# Nanobody mutants against an ABM domain-containing protein

Target, an ABM domain-containing protein: MTSLWTRRAVHLAALCLLTANLGVSAMANEITSKAPVTLINSFEVPQDRLADAIRGWEKARDFLKQQPGYVTTRLHQSLSPQAKFQLVNVALWESPDAYQTAIQKLGKSGIVAEFKGIDFHAALYTVIREDE

Starting nanobody, numbered sequentially along the chain: DVQLVESGGGLVQAGGSLRLSCAASGFTVRDYDMYWGRQAPGKGREWVSDIDGGSDKTYYASSVKGRFTISRDNAKNTLYLQMNNLKPEDTALYYCVKSWFDGGFFSTNVWGQGTQVTVSS

Backbone model:
């Protein structure tokens, strides 16, 4: 049980470079200190797995809300059965490092069993526009 | 560089058997959650079966439970799907998938190119 643990710190800089997002690598390096970040995780959930995904998310939330740097989270469900992402989770964390540590602990916990086979796309974001 | 290459698909009569293989490189299959998905003509992708990293606990969609068996060979770094008592409804392109959940700035699943299974009646 070693591979997910040992790659966390090493992969941060490499993943920034490998994503080929021009300005994102420099900003990611400056933001990694203490700036709050938004996690957006979009799930492709078949209709017959929707209840499992929601139960799994609730167990993950209960675990994650106890971790250092957790702020809040909201799970959104699409109003259209035709939407590619039936569930979208939006969470706020105090820093990228806090998120990364918590997610690695979650991955080792076995709590995410209900997510088996559910495709997902998770990334960290900053707010660049607001209506206020 | 992570790669997943599926093989073992083909044409088979209903009631027959096939064994799909997924050769993996760039990571150790034992350490990750791995699964098989499929896509039938004109339909969306469907989860079929998966196996936990480390624990070898297995899971199956209701449509294949009792007929399909997922396994892996750690020495060959290869994932398998044994498919028995095949039905025309099992006709699909089958994908091997590695789950990537490391908490970095970007996390997603890695998919192979697929292997076609066609079940004739």
């Amino acid at each position: 049980m070693t591979s997910l643990w040992t790659r966390r710190a090493v992969h941060l800089a490499a993943l920034c470079l490998l994503t080929a997002n021009l300005g994102v690598s420099a900003m990611a390096n400056e933001i990694t200190s203490k700036a709050p970040v938004t996690l957006i995780n979009s799930f492709e959930v078949p209709q017959d797995r929707l209840a499992d995904a929601i139960r799994g998310w609730e167990k993950a939330r209960d675990f994650l809300k106890q971790q250092p740097g957790y702020v809040t989270t909201r799970l959104h469900q699409s109003l259209s059965p035709q939407a590619k992402f039936q569930l979208v989770n939006v969470a706020l964390w105090e820093s990228p490092d806090a998120y990364q540590t918590a997610i690695q602990k979650l991955g080792k916990s076995g709590i995410v069993a209900e997510f088996k086979g559910i495709d997902f796309h998770a990334a960290l974001y900053t707010v660049i526009r607001e209506d206020e | 560089d992570v790669q997943l290459v599926e093989s073992g698909g083909g044409l088979v009569q209903a009631g027959g058997s096939l064994r799909l293989s997924c050769a993996a490189s760039g990571f150790t299959v034992r350490d990750y959650d791995m699964y098989w998905g499929r896509q039938a003509p004109g339909k969306g992708r469907e989860w079929v079966s998966d196996i936990d990293g480390g624990s070898d606990k297995t899971y199956y969609a209701s449509s294949v439970k009792g007929r399909f068996t997922i396994s892996r060979d750690n020495a060959k770094n290869t994932l398998y799907l044994q498919m028995n008592n095949l039905k025309p409804e099992d006709t699909a392109l089958y994908y091997c998938v590695k789950s990537w959940f490391d908490g970095g700035f970007f996390s997603t699943n890695v998919w192979g190119q697929g292997t076609q299974v066609t079940v004739s009646s």

All structures, and all judgments of whether a mutation raises, lowers or preserves binding, are computed rather than measured.

## 1. D102F

The starting design, our first reference, has no reliable modelled position on the target, so the contacts of its CDR3 residue D102 are unknown. Is D102F predicted to bring about stronger binding?

No, predicted binding weakens, and D102 stays. The mutant cannot be placed reliably either, so no contacts explain the result.

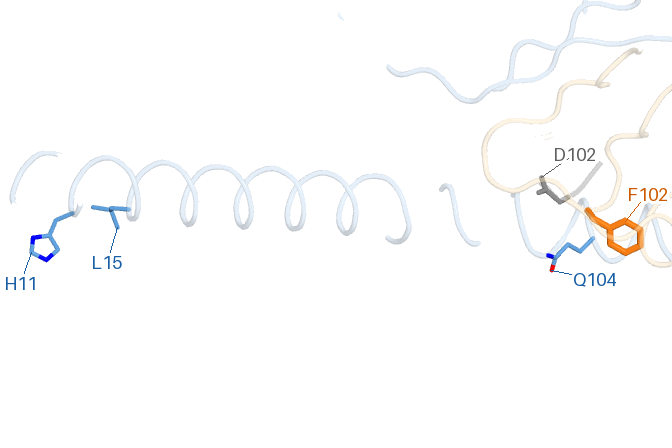
D102F is shown with the old side chain in gray, the new one in orange, and target residues H11, L15 and Q104 in blue. Dashes in these pictures mark polar contacts in a single prediction; the description keeps to bonds found in a majority of the models.

## 2. S99Y

The partners of binder S99, also in CDR3, are likewise unknown. Would S99Y be expected to hurt the binder's grip?

No, it greatly improves the predicted grip, and this mutant becomes the reference. The complex now has a credible arrangement, in which binder Y99 hydrogen-bonds to the backbone of target G117. Tyrosine probably carries its hydroxyl to a loop that serine is too short to reach.

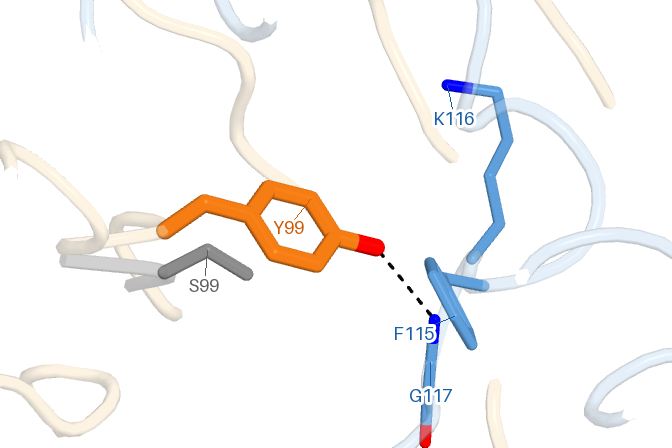
S99Y is shown with target F115, K116 and G117.

## 3. D33W/F105L

Binder D33, in CDR1, only grazes target K116. In CDR3, F105 rests against target P96 and L124 and shares a backbone hydrogen bond with L124. Should we expect D33W/F105L to bind worse than the reference?

No, it is predicted to bind better, and both mutations are carried forward. W33 lies against target S109, G110, V112 and A113 and hydrogen-bonds to the S109 backbone, while L105 retains the interactions with L124. Binder Y59, Y99 and F101 gain packing on target A113, V112 and G107, respectively, although binder D50 and D52 lose their salt bridges to K116. Burying the large indole ring may outweigh that loss, but this comparison cannot assign the credit to either mutation.

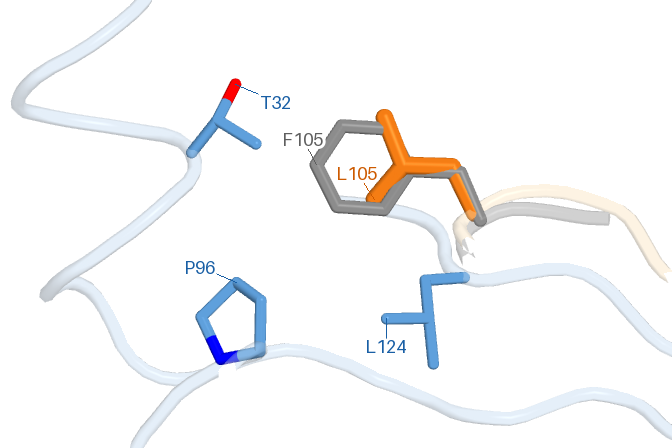
F105L is shown with target T32, P96 and L124.

## 4. T108P

Binder T108, in CDR3, hydrogen-bonds to target H121 and to the backbone of target F120. Does T108P push predicted affinity up or down?

Down, by a large computed margin, so T108 stays. The binder no longer has a dependable placement. Proline lacks both a hydroxyl and a backbone NH, and it restricts the chain's shape, which probably disrupts pairing with this target strand.

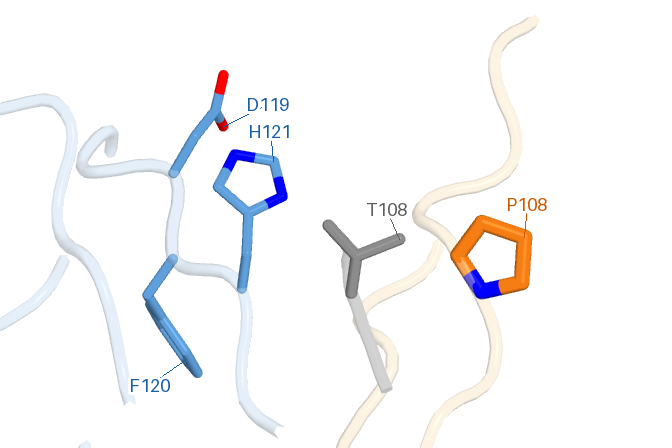
T108P is shown with target D119, F120 and H121.

## 5. F106M

In CDR3, binder F106 makes only glancing contact with target A122 and A123. Is modelled binding tighter or looser after F106M?

Much looser in the prediction, and F106 is kept. M106 does pack against A123, so the contacts do not explain the decline. One possibility is that the aromatic ring supports the shape of CDR3 itself.

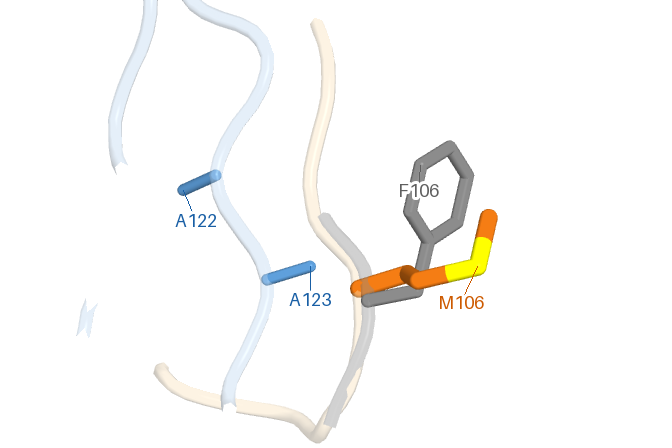
F106M is shown with target A122 and A123.

## 6. S107G

Binder S107, in CDR3, pairs backbone to backbone with target A122. Does S107G give stronger predicted binding than the reference?

No, predicted binding weakens sharply, so serine stays. The bond to A122 survives, but binder D102 and T108 lose hydrogen bonds to target Q104 and H121, respectively. New contacts form between binder F101 and target F120, and from binder G103 and L105 to target Q100. Glycine's flexibility may let the loop slip into a less favorable fit.

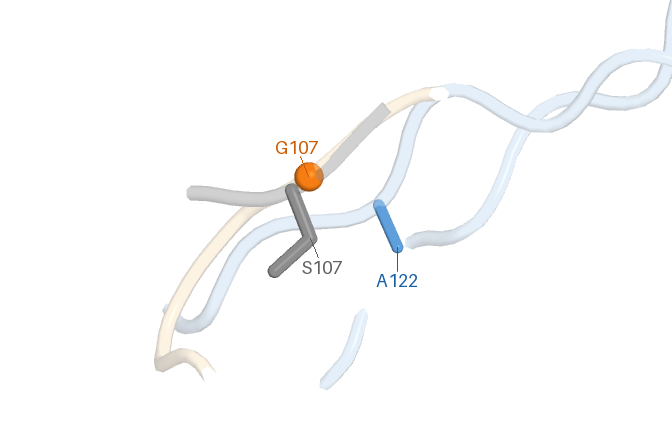
S107G is shown with target A122.

## 7. W33D/L105V

Binder W33 covers target S109, G110, V112 and A113, while binder L105 packs and pairs with target L124. Would W33D/L105V hurt the modelled grip?

Yes, it is predicted to weaken binding severely, and neither mutation is kept. No convincing complex emerges. Aspartate presumably gives up the tryptophan's packing, yet mutant 2 has a credible structure with D33 and differs from this one only at position 105. That suggests the short, branched valine also does harm.

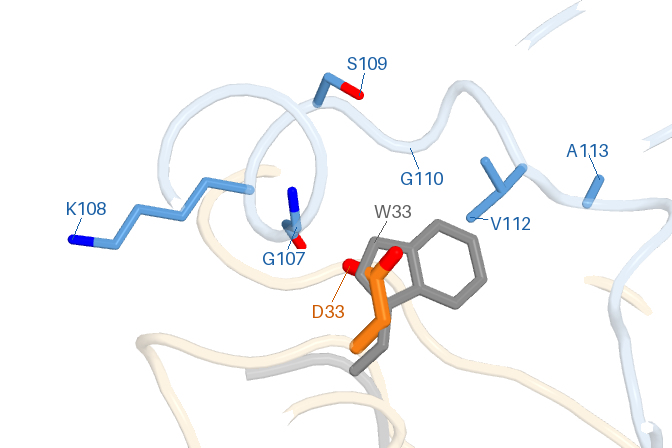
W33D is shown with target G107, K108, S109, G110, V112 and A113.

## 8. G103L

Binder G103, in CDR3, brushes Y99, Q100 and I103 on a target helix. In choosing what to keep, should we expect G103L to bind worse than the reference?

Yes, it is predicted to bind far worse, so glycine remains. The mutant's position on the target is uncertain. There may be no room for a side chain beside the helix, or the loop may need a bend that only glycine adopts easily.

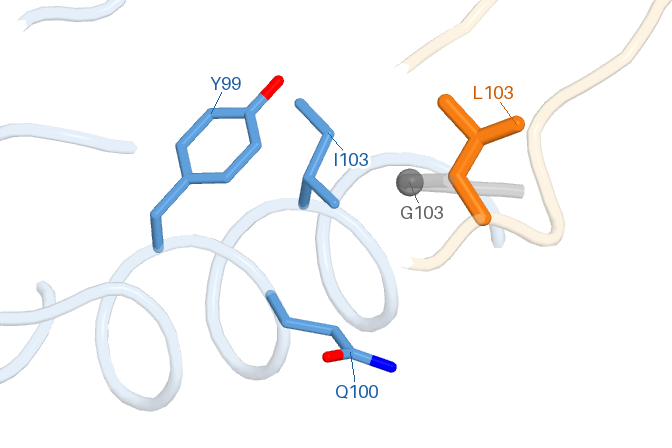
G103L is shown with target Y99, Q100 and I103.

## 9. Y35S/Y59W

Binder Y35 in CDR1 sits against target G117, and Y59 in CDR2 against target A113. Which way does Y35S/Y59W move the computed affinity?

Steeply down, according to the prediction, and both tyrosines stay. Neither new residue holds a consistent contact with the target. Binder Y99 also leaves target V112, and T108 loses its bond to target H121, although binder F106 and N109 gain some packing. The tyrosines seem to fit this surface better, but the cost cannot be divided between the mutations.

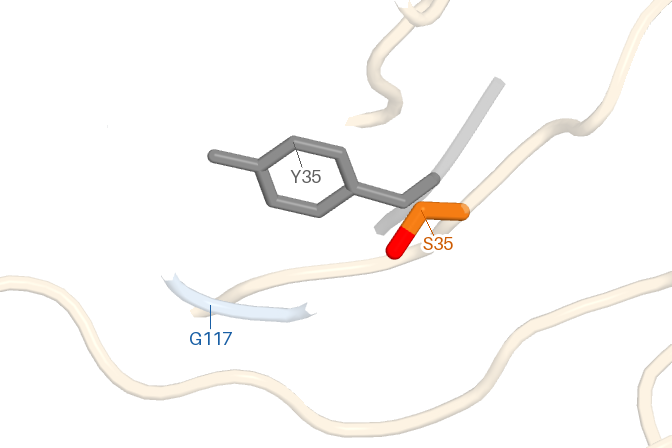
Y35S is shown with target G117.

## 10. N109Y

In CDR3, binder N109 hydrogen-bonds to target D119 and the backbone of target I118. Tighter or looser predicted binding after N109Y?

Far looser, as modelled, so N109 is retained. The mutant finds no trustworthy binding position. A compact amide suits close polar contacts with this target loop, whereas tyrosine is probably too bulky to reproduce them.

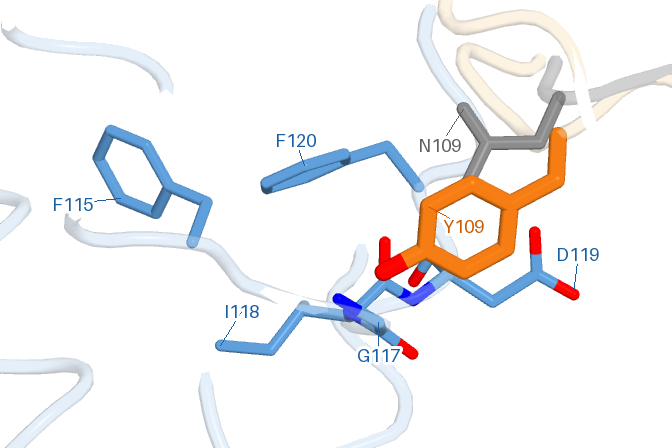
N109Y, overlaid on the reference's pose, is shown with target F115, G117, I118, D119 and F120.

## 11. D50Y

Binder D50, in CDR2, has only marginal contact with target A113 and K116. Is D50Y expected to strengthen binding?

No, predicted binding is much weaker, and the reference stands. Y50 packs against K116 and hydrogen-bonds to the backbone of target G117, while binder Y99 gains contacts with target F115 and F120. These gains leave the result unexplained, though the ring may crowd its neighbors in the binder. Added contacts do not guarantee a better design.

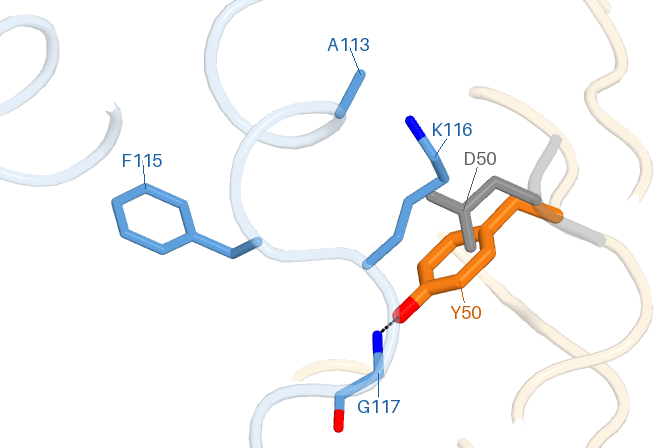
D50Y is shown with target A113, F115, K116 and G117.

## 12. F101Q

Binder F101, in CDR3, nestles among the target's helical residues I103, L106, G107 and V112. Would F101Q damage the predicted grip?

Yes, modelled binding weakens greatly, so F101 stays. Q101 finds no lasting partner, and binder Y59 loses target A113, although binder Y99 and N109 pick up target K116 and F120, respectively. The nonpolar patch likely favors an aromatic ring over an amide that is costly to remove from water.

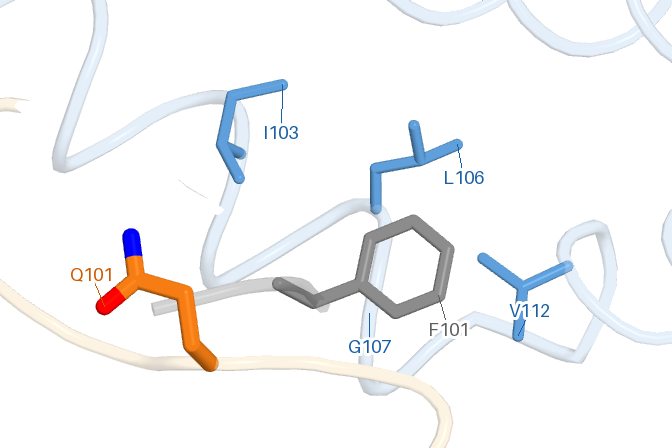
F101Q is shown with target I103, L106, G107 and V112.

## 13. G104M

In CDR3, binder G104 lies just within reach of target Y99, Q100 and L124. Is G104M predicted to bind worse than the reference?

Yes, far worse in the computation, and glycine is kept. The complex can no longer be modelled with confidence. As at binder position 103, a side chain may collide with the target or strain the turn.

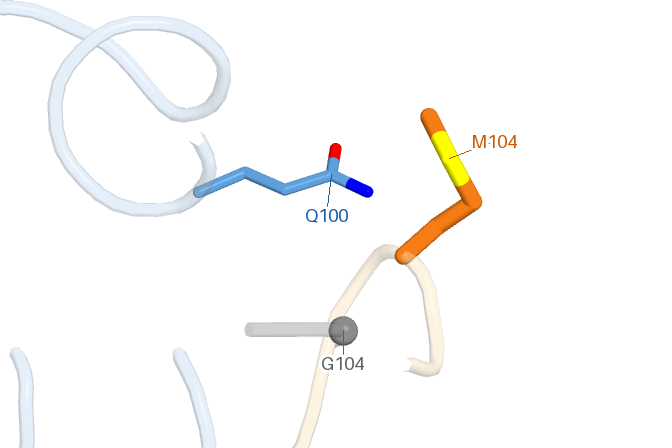
G104M is shown with target Q100.

## 14. W100N

Binder W100, in CDR3, presses against target I103, F120 and A122. Does W100N send predicted affinity up or down?

Up: the mutant is predicted to bind better and becomes the reference. N100 only skims F120, but binder F101 now packs there, and binder D50 and Y59 settle against target K116. Binder Y99 loses its contact with target V112. Removing the bulky indole may allow the surrounding residues to seat better.

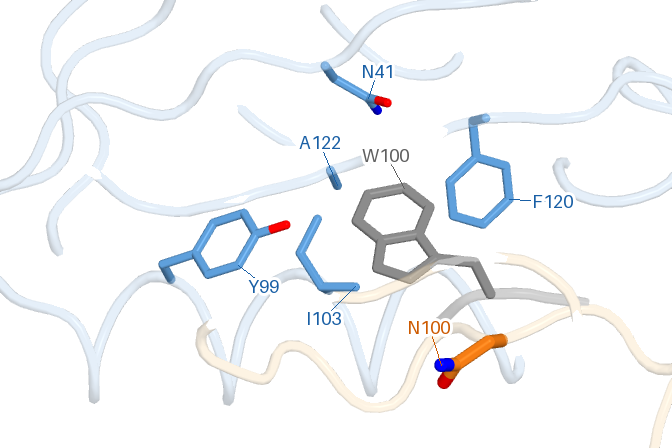
W100N is shown with target N41, Y99, I103, F120 and A122.

## 15. S107I

Binder S107 still shares a backbone hydrogen bond with target A122. Should we expect tighter or looser binding after S107I?

Much looser binding is predicted, so S107 stays. No reliable complex is obtained. Branched isoleucine may crowd the strand pairing. Together with S107G, this suggests that the position needs a small side chain without glycine's flexibility, and perhaps the hydroxyl itself.

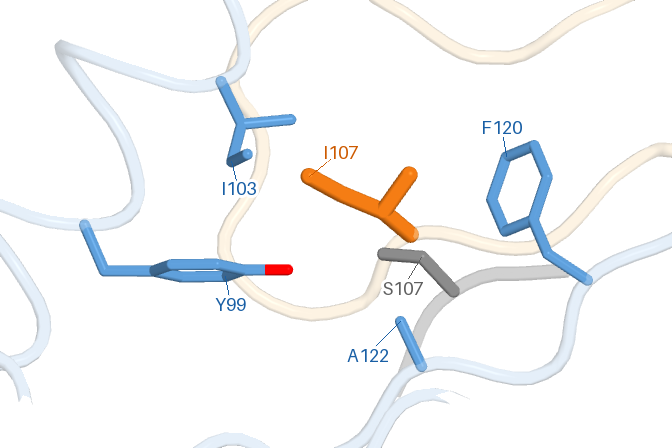
S107I, overlaid on the reference's pose, is shown with target Y99, I103, F120 and A122.

## 16. G103S

Binder G103 lightly contacts target Y99, Q100 and I103. Does G103S bring about stronger computed binding than the reference?

No, computed binding falls steeply, and glycine remains. S103 still grazes Q100 and I103, but binder F101 loses its packing on I103, and the backbone of binder D102 loses its hydrogen bonds to target Q100 and Q104. As leucine also fares badly here, even a small side chain seems enough to disturb the turn.

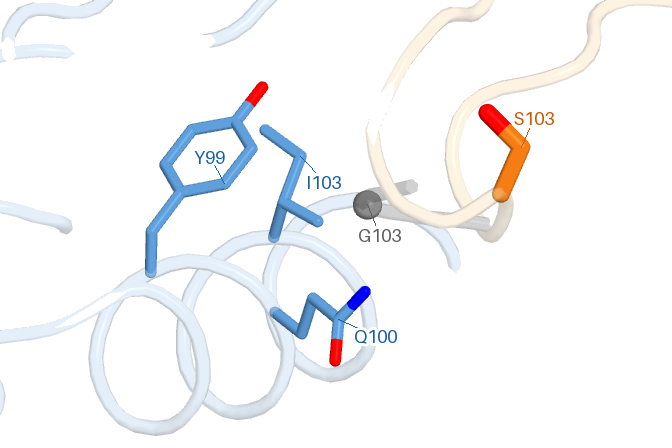
G103S is shown with target Y99, Q100 and I103.

## 17. Y35Q/N100L

Binder Y35 rests on target G117 and hydrogen-bonds to target D119, while binder N100 hardly meets target F120. Would Y35Q/N100L be expected to hurt the binder's grip?

Yes, the predicted grip is far weaker, and neither mutation is adopted. The binder's placement becomes uncertain. Glutamine may fail to replace the ring's packing, and leucine may restore crowding at position 100, but neither effect is isolated.

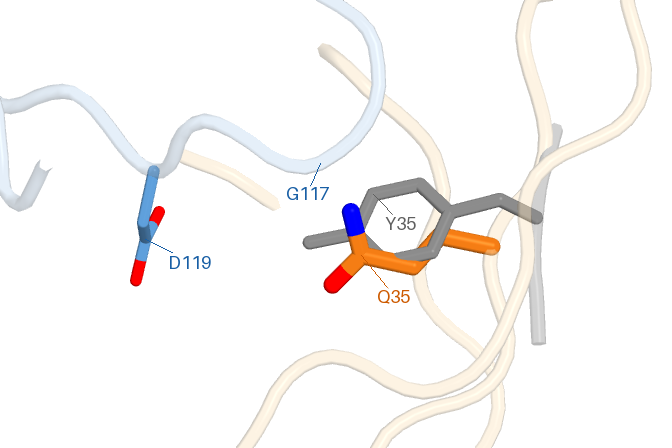
Y35Q is shown with target G117 and D119.

## What this target wants from a binder

The best design is mutant 14, which carries D33W/S99Y/W100N/F105L. It is predicted to bind far better than the start, with moderate confidence in the modelled interface.

Its sequence: DVQLVESGGGLVQAGGSLRLSCAASGFTVRDYWMYWGRQAPGKGREWVSDIDGGSDKTYYASSVKGRFTISRDNAKNTLYLQMNNLKPEDTALYYCVKYNFDGGLFSTNVWGQGTQVTVSS

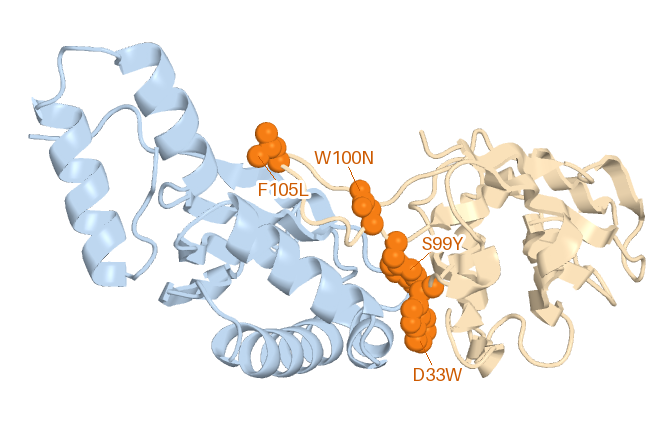
The final complex is shown with the target in pale blue, the binder in pale orange, and side chains that differ from the start as orange spheres.

The predictions favor a CDR3 that runs alongside target residues I118 to L124. Binder L105 and S107 pair with the backbones of target L124 and A122, while the compact polar residues T108 and N109 hydrogen-bond along target I118 to H121. Beside this strand, aromatic binder F101 fills the nonpolar patch formed by target I103, L106, G107, V112 and F120, and the backbone of binder D102 bonds to target Q100 and Q104.

Around target V112 to D119, the predictions favor aromatic side chains. Binder Y99 reaches the G117 backbone, W33 covers V112 and A113, Y35 meets G117 and D119, and Y59 joins D50 against K116. Framework residues W47 and W111 add packing on the same loop.

Bulk is not favored everywhere: the binder fares better with asparagine than tryptophan at 100, and with aspartate than tyrosine at 50. The predictions also argue against side chains at G103 and G104, glycine or isoleucine at 107, proline at 108, a large ring at 109, and trading the phenylalanine at 101 or 106 for a flexible chain.